# Varying a nanobody against thioredoxin, side chain by side chain

The target was a thioredoxin from the Terrabacteria group: MAIQYVDDESFKEQIKEGFVIVDFFSTTCVPCKAFSRILEELDAELPFINIVKVNTTDYPKLGKENRIFGVPTVQFYKDGEKKFEHVGVMEVEEIKEKITEFMY

The starting binder was a nanobody: QLQLVESGGGLVQPGGSLRLSCEASGSVSRIMAMAWYRQAPGKQRELVAYINSGGSTNYADSVKGRFTISRDNAKNTVYLQMNSLRPEDTAIYYCAAFVIESSDLAKHWGKGTPVTVSS

Here is the predicted structure of the unmutated complex.
């Protein structure tokens, strides 16, 4: 299980250690649905990569605290530290390129 | 070049056990994770278990509680202990390694080791 949906409490626990991809999305966001399919493809290919999804409609405090002004927004965390952020959809190959840059 | 060599497959009766090994050699730096997959006749290759560089493990639901993945870092070897084997576990088992090579993510496969669970 590599894709998890989180709340205010579990978000902090999920990003605390290791490498984590975070997807901030909203309920009515059409490009977010396309990005979710891309993340499912990534997960099938690289099942060991942890993906965390944050619904900013349900958890607006998480969106605000993380300064999310557009969706989808993807962030990479390594051992609790944000290493990368991109606003908008990324294709699978773009994500994989950024993984090689920041995972080690 | 990274090479993966599996061993330990064979014929075993239902309820029996096997231990598969996968030794990684060559350019082994930057292994992100190692995994076992299996492919039964007429089916797609499916993930069985993985272990990442930090030691975290995960298992397919069909093998949880029966299979254990482990790693010996000194030998660059990953093991799959398979207990309580069932006929539906019959498959070719493949070792895979996920590595960063020259800024690319690459997946390397072993040749596979066949496991047959049959009376």
């Amino acid at each position: 299980m590599a894709i998890q949906y989180v709340d205010d409490e579990s978000f902090k626990e999920q990003i605390k250690e290791g490498f984590v991809i975070v997807d901030f999305f909203s309920t009515t966001c059409v490009p977010c649905k396309a990005f979710s399919r891309i993340l499912e493809e990534l997960d099938a290919e690289l099942p060991f990569i942890n993906i965390v999804k944050v619904n900013t409609t349900d958890y607006p405090k998480l969106g605000k605290e993380n300064r999310i002004f557009g969706v989808p927004t993807v962030q990479f965390y390594k051992d609790g530290e944000k290493k990368f952020e991109h606003v908008g959809v990324m294709e699978v190959e773009e994500i994989k390129e950024k993984i090689t840059e920041f995972m080690y | 070049q990274l090479q993966l060599v599996e061993s330990g497959g064979g014929l075993v009766q239902p309820g029996g056990s096997l231990r598969l090994s996968c030794e990684a050699s060559g350019s082994v730096s930057r292994i992100m994770a190692m995994a076992w997959y299996r492919q039964a006749p007429g089916k797609q290759r499916e993930l069985v278990a993985y272990i990442n560089s930090g030691g975290s493990t995960n298992y397919a639901d069909s093998v949880k509680g029966r299979f254990t993945i482990s790693r010996d870092n000194a030998k660059n070897t990953v093991y799959l202990q398979m207990n309580s084997l069932r006929p539906e576990d019959t498959a070719i088992y493949y070792c895979a390694a996920f590595v960063i090579e020259s800024s690319d993510l690459a997946k390397h496969w072993g040749k596979g080791t066949p496991v047959t669970v049959s009376s």

Residues are numbered sequentially along each chain, not by an antibody scheme. Every structure and binding outcome here was computed, and none was measured.

The site combined a hydrophobic target loop (L46, P47 and F48), a helix bearing K96 and T100, and the two ends of the chain, with M1 at one and M103 and Y104 at the other. The nanobody met the loop with M32 and A33 from CDR1, framework residue L47, Y50 from CDR2 and F98 from CDR3. Further along CDR3, its I100 and L105 rested against the helix.

## A33V and Y50E

The first design paired A33V in CDR1 with Y50E in CDR2, and was predicted to bind far more weakly than the start. Binder A33 had touched target F48, while Y50 had lain against target P47 and F48. The variant had no reliable bound structure. Glutamate probably suited this greasy patch poorly, and valine may have crowded it, but the two effects could not be separated.

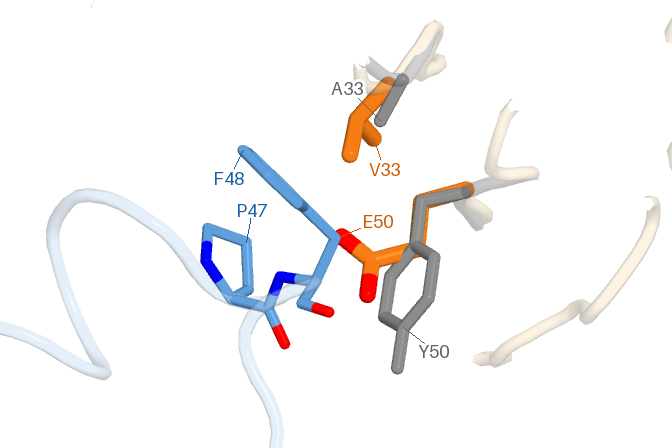
Y50E and A33V overlaid on the earlier pose, with old side chains in gray, new ones in orange, and target P47 and F48 in blue. The close-ups each come from a single predicted structure, whose polar contacts are dashed; the text counts only contacts that most of the models share.

## L105I

L105I, in CDR3, was predicted to strengthen binding. The leucine had contacted target K96 and T100, whereas isoleucine kept T100 and reached the hydrophobic L46 and I99. Moving the side chain's branch point apparently improved the fit. Next door, binder D104 gained a salt bridge to target K96, although it also came near the like charge of target E93. This became the best design so far.

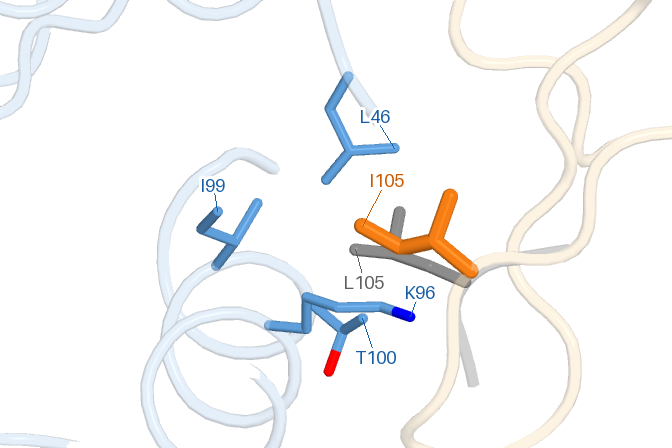
L105I beside target L46, K96, I99 and T100.

## Y59I and F98K

Adding Y59I in CDR2 and F98K in CDR3 had a strongly negative predicted effect. Binder Y59 had made no consistent contact, but F98 had covered target L46, P47 and F48. No convincing complex emerged, plausibly because a charged lysine had replaced a ring on a nonpolar surface. Neither mutation was kept.

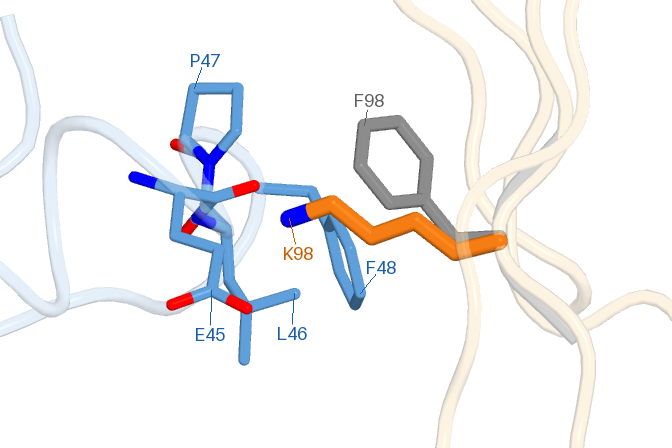
F98K superimposed on the earlier pose, with target E45, L46, P47 and F48.

## F98P and S102A

The CDR3 pair F98P and S102A was predicted to be very harmful, and was dropped. Binder S102 had only grazed target T100, so the loss of F98's ring from the target loop seemed the likelier cause. Proline also restricts the backbone and could have reshaped CDR3, though the modelled complex was too uncertain to tell.

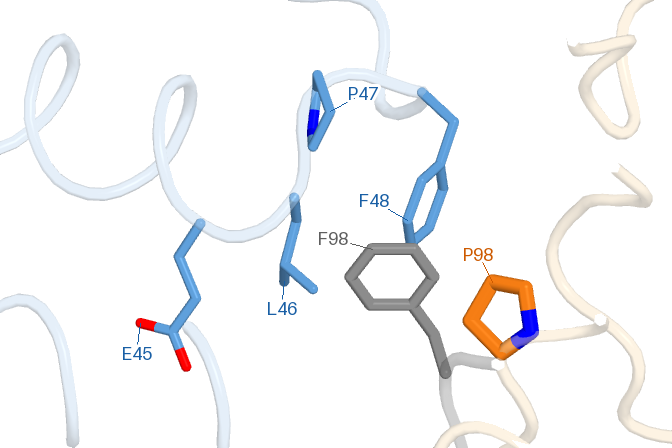
F98P near target E45, L46, P47 and F48.

## F98I and S102T

With F98I and S102T, the nanobody was predicted to bind much more weakly, and could not be placed reliably on the target. Isoleucine preserved the hydrophobic character of binder position 98, and threonine was a modest change at a marginal contact. This hinted that the target loop needed phenylalanine's size or flat shape. The L105I design remained the best so far.

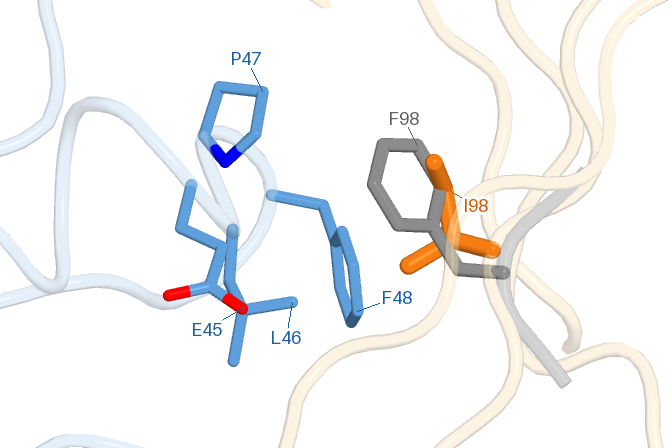
F98I overlaid on the earlier pose, alongside target E45, L46, P47 and F48.

## I100T

I100T, in CDR3, was predicted to be harmless, with no real gain. Binder I100 had contacted target T100 and Y104, and the smaller, more polar threonine retained only the first. Meanwhile, binder Y50 and N58 picked up contact with target M1, perhaps offsetting the loss. Isoleucine stayed.

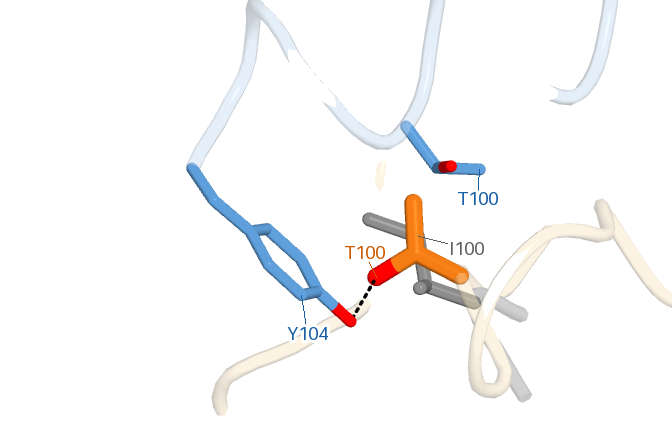
Binder mutation I100T with target T100 and Y104.

## N58Y

The predicted effect of N58Y in CDR2 was neutral. In the best design so far, the asparagine only brushed target M1, and tyrosine did no more. A larger ring apparently found little to hold at this edge of the interface, and it was not carried forward.

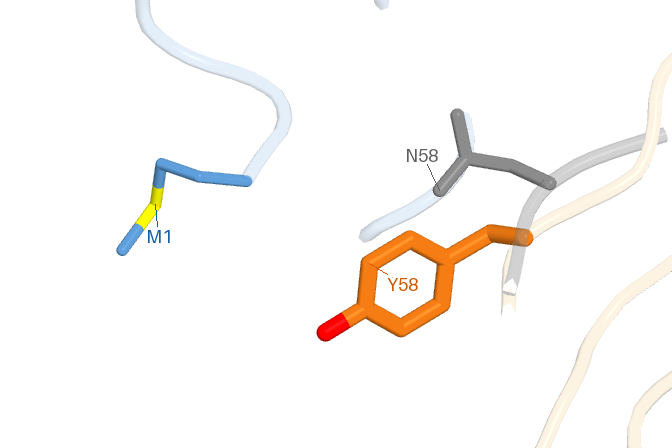
N58Y next to target M1.

## F98L and K107F

Together, F98L and K107F in CDR3 were predicted to weaken binding sharply, and both were discarded. Binder F98 had rested on target L46, P47 and F48, while K107 had made glancing contact with target E45. The variant gave no dependable pose. Leucine may have covered the loop less well, and removing a positive charge near the glutamate could have added to the cost.

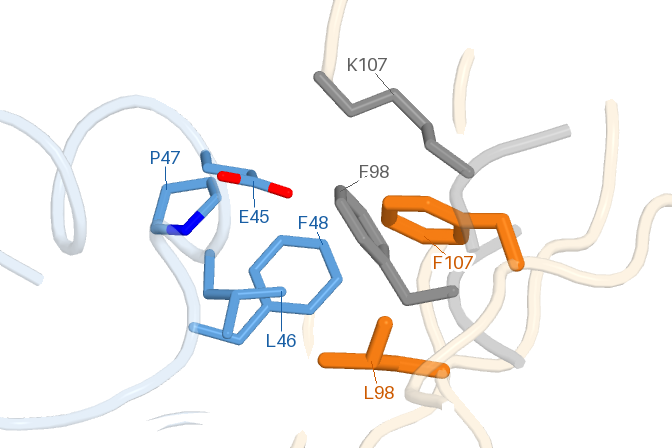
F98L and K107F with target E45, L46, P47 and F48.

## Y59W and I105R

Combining Y59W in CDR2 with I105R in CDR3 was predicted to be highly harmful. Binder Y59 had lacked a steady partner, whereas I105 had nestled among target L46, I99 and T100. A long, charged arginine probably fitted badly there, although no trustworthy complex was available to show it and tryptophan may have contributed. The best design so far was unchanged.

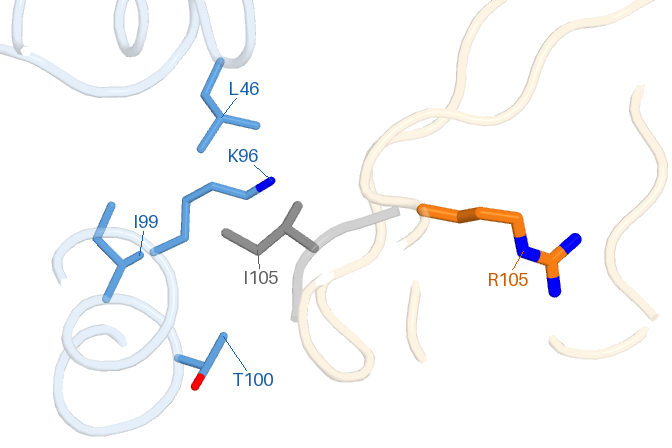
I105R placed on the earlier pose, with target L46, K96, I99 and T100.

## N52T and S103G

N52T in CDR2 and S103G in CDR3 were jointly predicted to be helpful, and both were kept. Binder N52 had made no lasting contact, but threonine settled against target F48, possibly helped by its methyl group. Glycine, like the serine before it, only skimmed target K96, E97 and T100.

Elsewhere, binder M32 gained a backbone hydrogen bond to target Y104, while binder I100 lost its contact with that tyrosine. Binder D104 also ceased to sit near target E93. Either better packing or reduced repulsion could explain the gain.

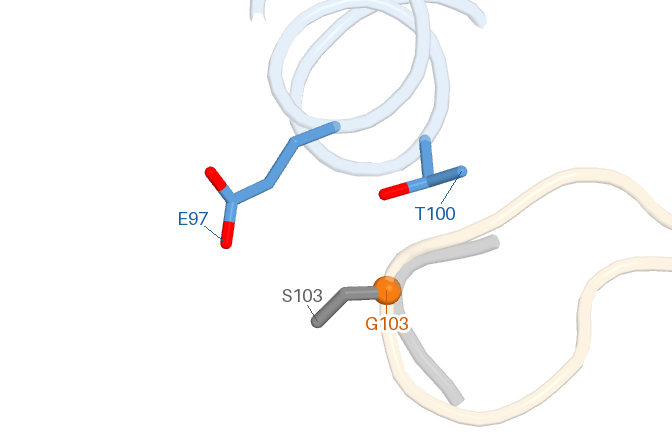
S103G beside target E97 and T100.

## Y50K and G103K

The design carrying Y50K in CDR2 and G103K in CDR3 was predicted to bind far more weakly, and was set aside. Binder Y50 had leaned on target P47 and F48, whereas G103 had hardly met the helix. With the new binding mode unresolved, losing the tyrosine's broad nonpolar face was a plausible but unproven explanation.

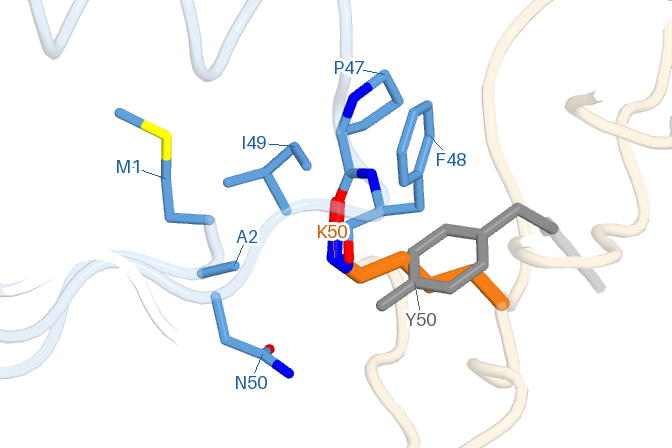
Y50K with target M1, A2, P47, F48, I49 and N50.

## S53L and F98I

For S53L in CDR2 with F98I in CDR3, the predicted effect was strongly negative. Binder S53 had formed a hydrogen bond to target Y104, which leucine's side chain cannot make, and F98I again took the ring off the target loop. Either could explain why no credible complex appeared. Neither was retained.

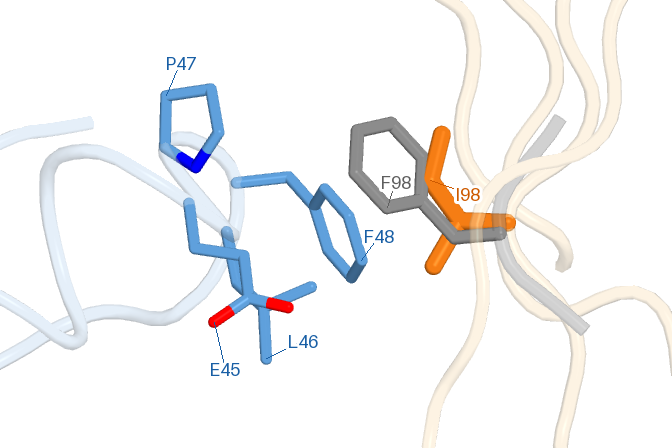
F98I near target E45, L46, P47 and F48.

## I100R and G103K

I100R and G103K, both in CDR3, were predicted to strengthen binding, giving the best design so far. Isoleucine had by now been touching only target T100, while arginine reached target Y104 as well. Lysine turned glycine's faint contact into packing against target E97, whose opposite charge may have suited it. Binder L47 also met target M1, and binder S102 gained a backbone hydrogen bond to target T100.

Since G103K was accommodated here, Y50K looked the likelier culprit in their earlier pairing.

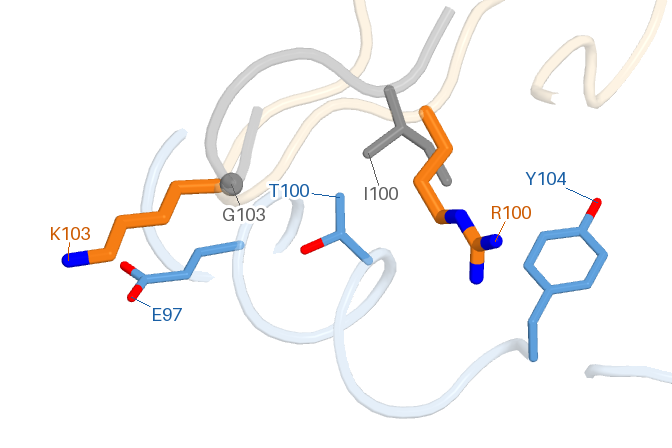
I100R and G103K with target E97, T100 and Y104.

## M32L and A33I

The CDR1 mutations M32L and A33I were predicted to weaken binding greatly, and were not kept. Methionine had spanned target F48 and Y104, but leucine held only Y104. Isoleucine still touched target F48, as alanine had. Binder L47 and Y50 lost target M1, and binder I105 exchanged target T100 for F48. These scattered changes suggested that the branched side chains had shifted how the whole nanobody sat.

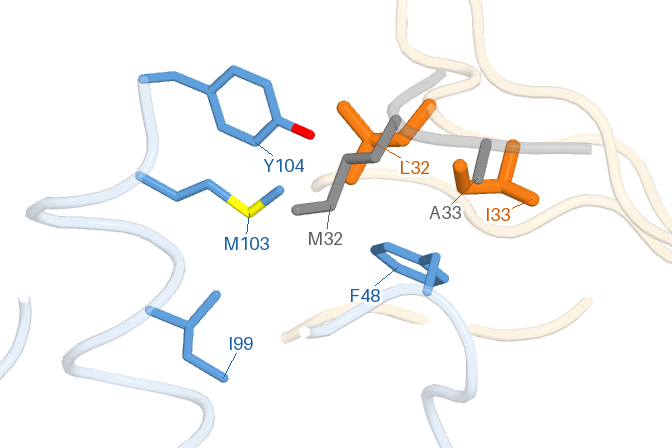
M32L and A33I with target F48, I99, M103 and Y104.

## Y50D and R100Y

Y50D in CDR2 plus R100Y in CDR3 was predicted to be harmful. Binder Y50 had covered target M1, P47 and F48, of which the short, charged aspartate kept only F48. At binder position 100, tyrosine lost target Y104 and scarcely reached target T100. Thinner packing at both places probably accounted for the result, and the pair was dropped.

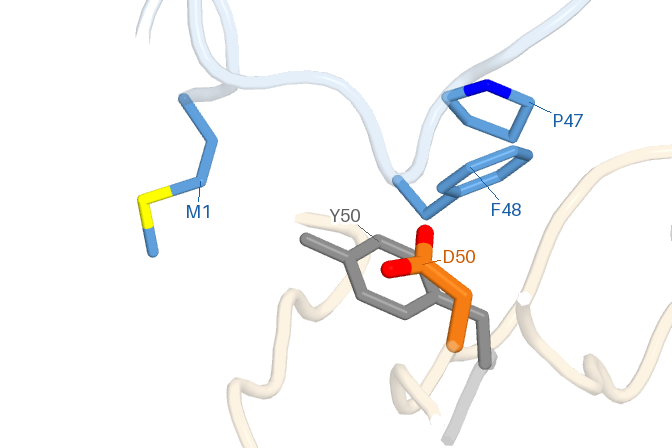
Y50D beside target M1, P47 and F48.

## R100I and D104T

With R100I and D104T in CDR3, the nanobody was predicted to bind more tightly, and both mutations were kept. The restored isoleucine contacted target T100 and Y104, as arginine had, although binder S102 lost its backbone hydrogen bond. Threonine traded aspartate's salt bridge with target K96 for a hydrogen bond to target E93. A neutral hydroxyl may suit a helix bearing both charges, but neither mutation was tested alone.

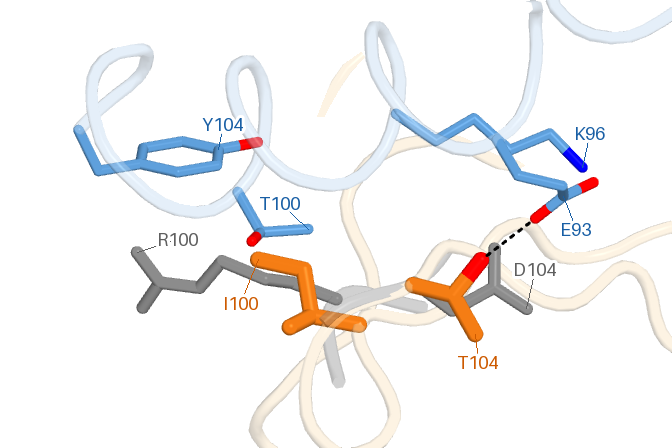
R100I and D104T with target E93, K96, T100 and Y104.

## The resulting design and the target's preferences

The best design overall had this sequence: QLQLVESGGGLVQPGGSLRLSCEASGSVSRIMAMAWYRQAPGKQRELVAYITSGGSTNYADSVKGRFTISRDNAKNTVYLQMNSLRPEDTAIYYCAAFVIESKTIAKHWGKGTPVTVSS

It differed from the start by N52T, S103K, D104T and L105I, and was predicted to bind far more tightly, with a confidently modelled interface.

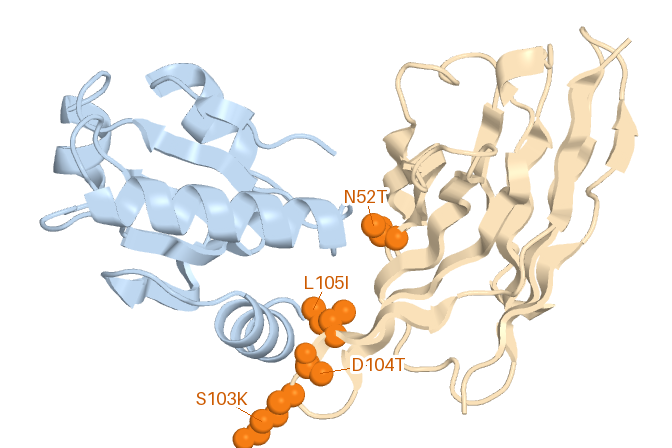
The final complex, with the target in pale blue, the binder in pale orange and side chains that differ from the start as orange spheres.

The predictions favored aromatic rings at binder positions 50 and 98, covering the target loop around P47 and F48. Every design that replaced either ring fared worse, even with isoleucine or leucine at 98, although each carried a second mutation. Nearby, they favored the binder's flexible M32 and small A33 over a branched pair, and accommodated threonine at 52.

Along the target helix, the clearest preference was for isoleucine at binder position 105, reaching target L46 and I99. The best design also placed binder K103 against target E97 and the hydroxyl of binder T104 by target E93. Binder position 100 was more forgiving, accepting isoleucine, threonine or arginine.

Overall, the predictions favored keeping both rings, avoiding charge at binder positions 50, 98 and 105, and offering polar partners to the helix's charged side chains.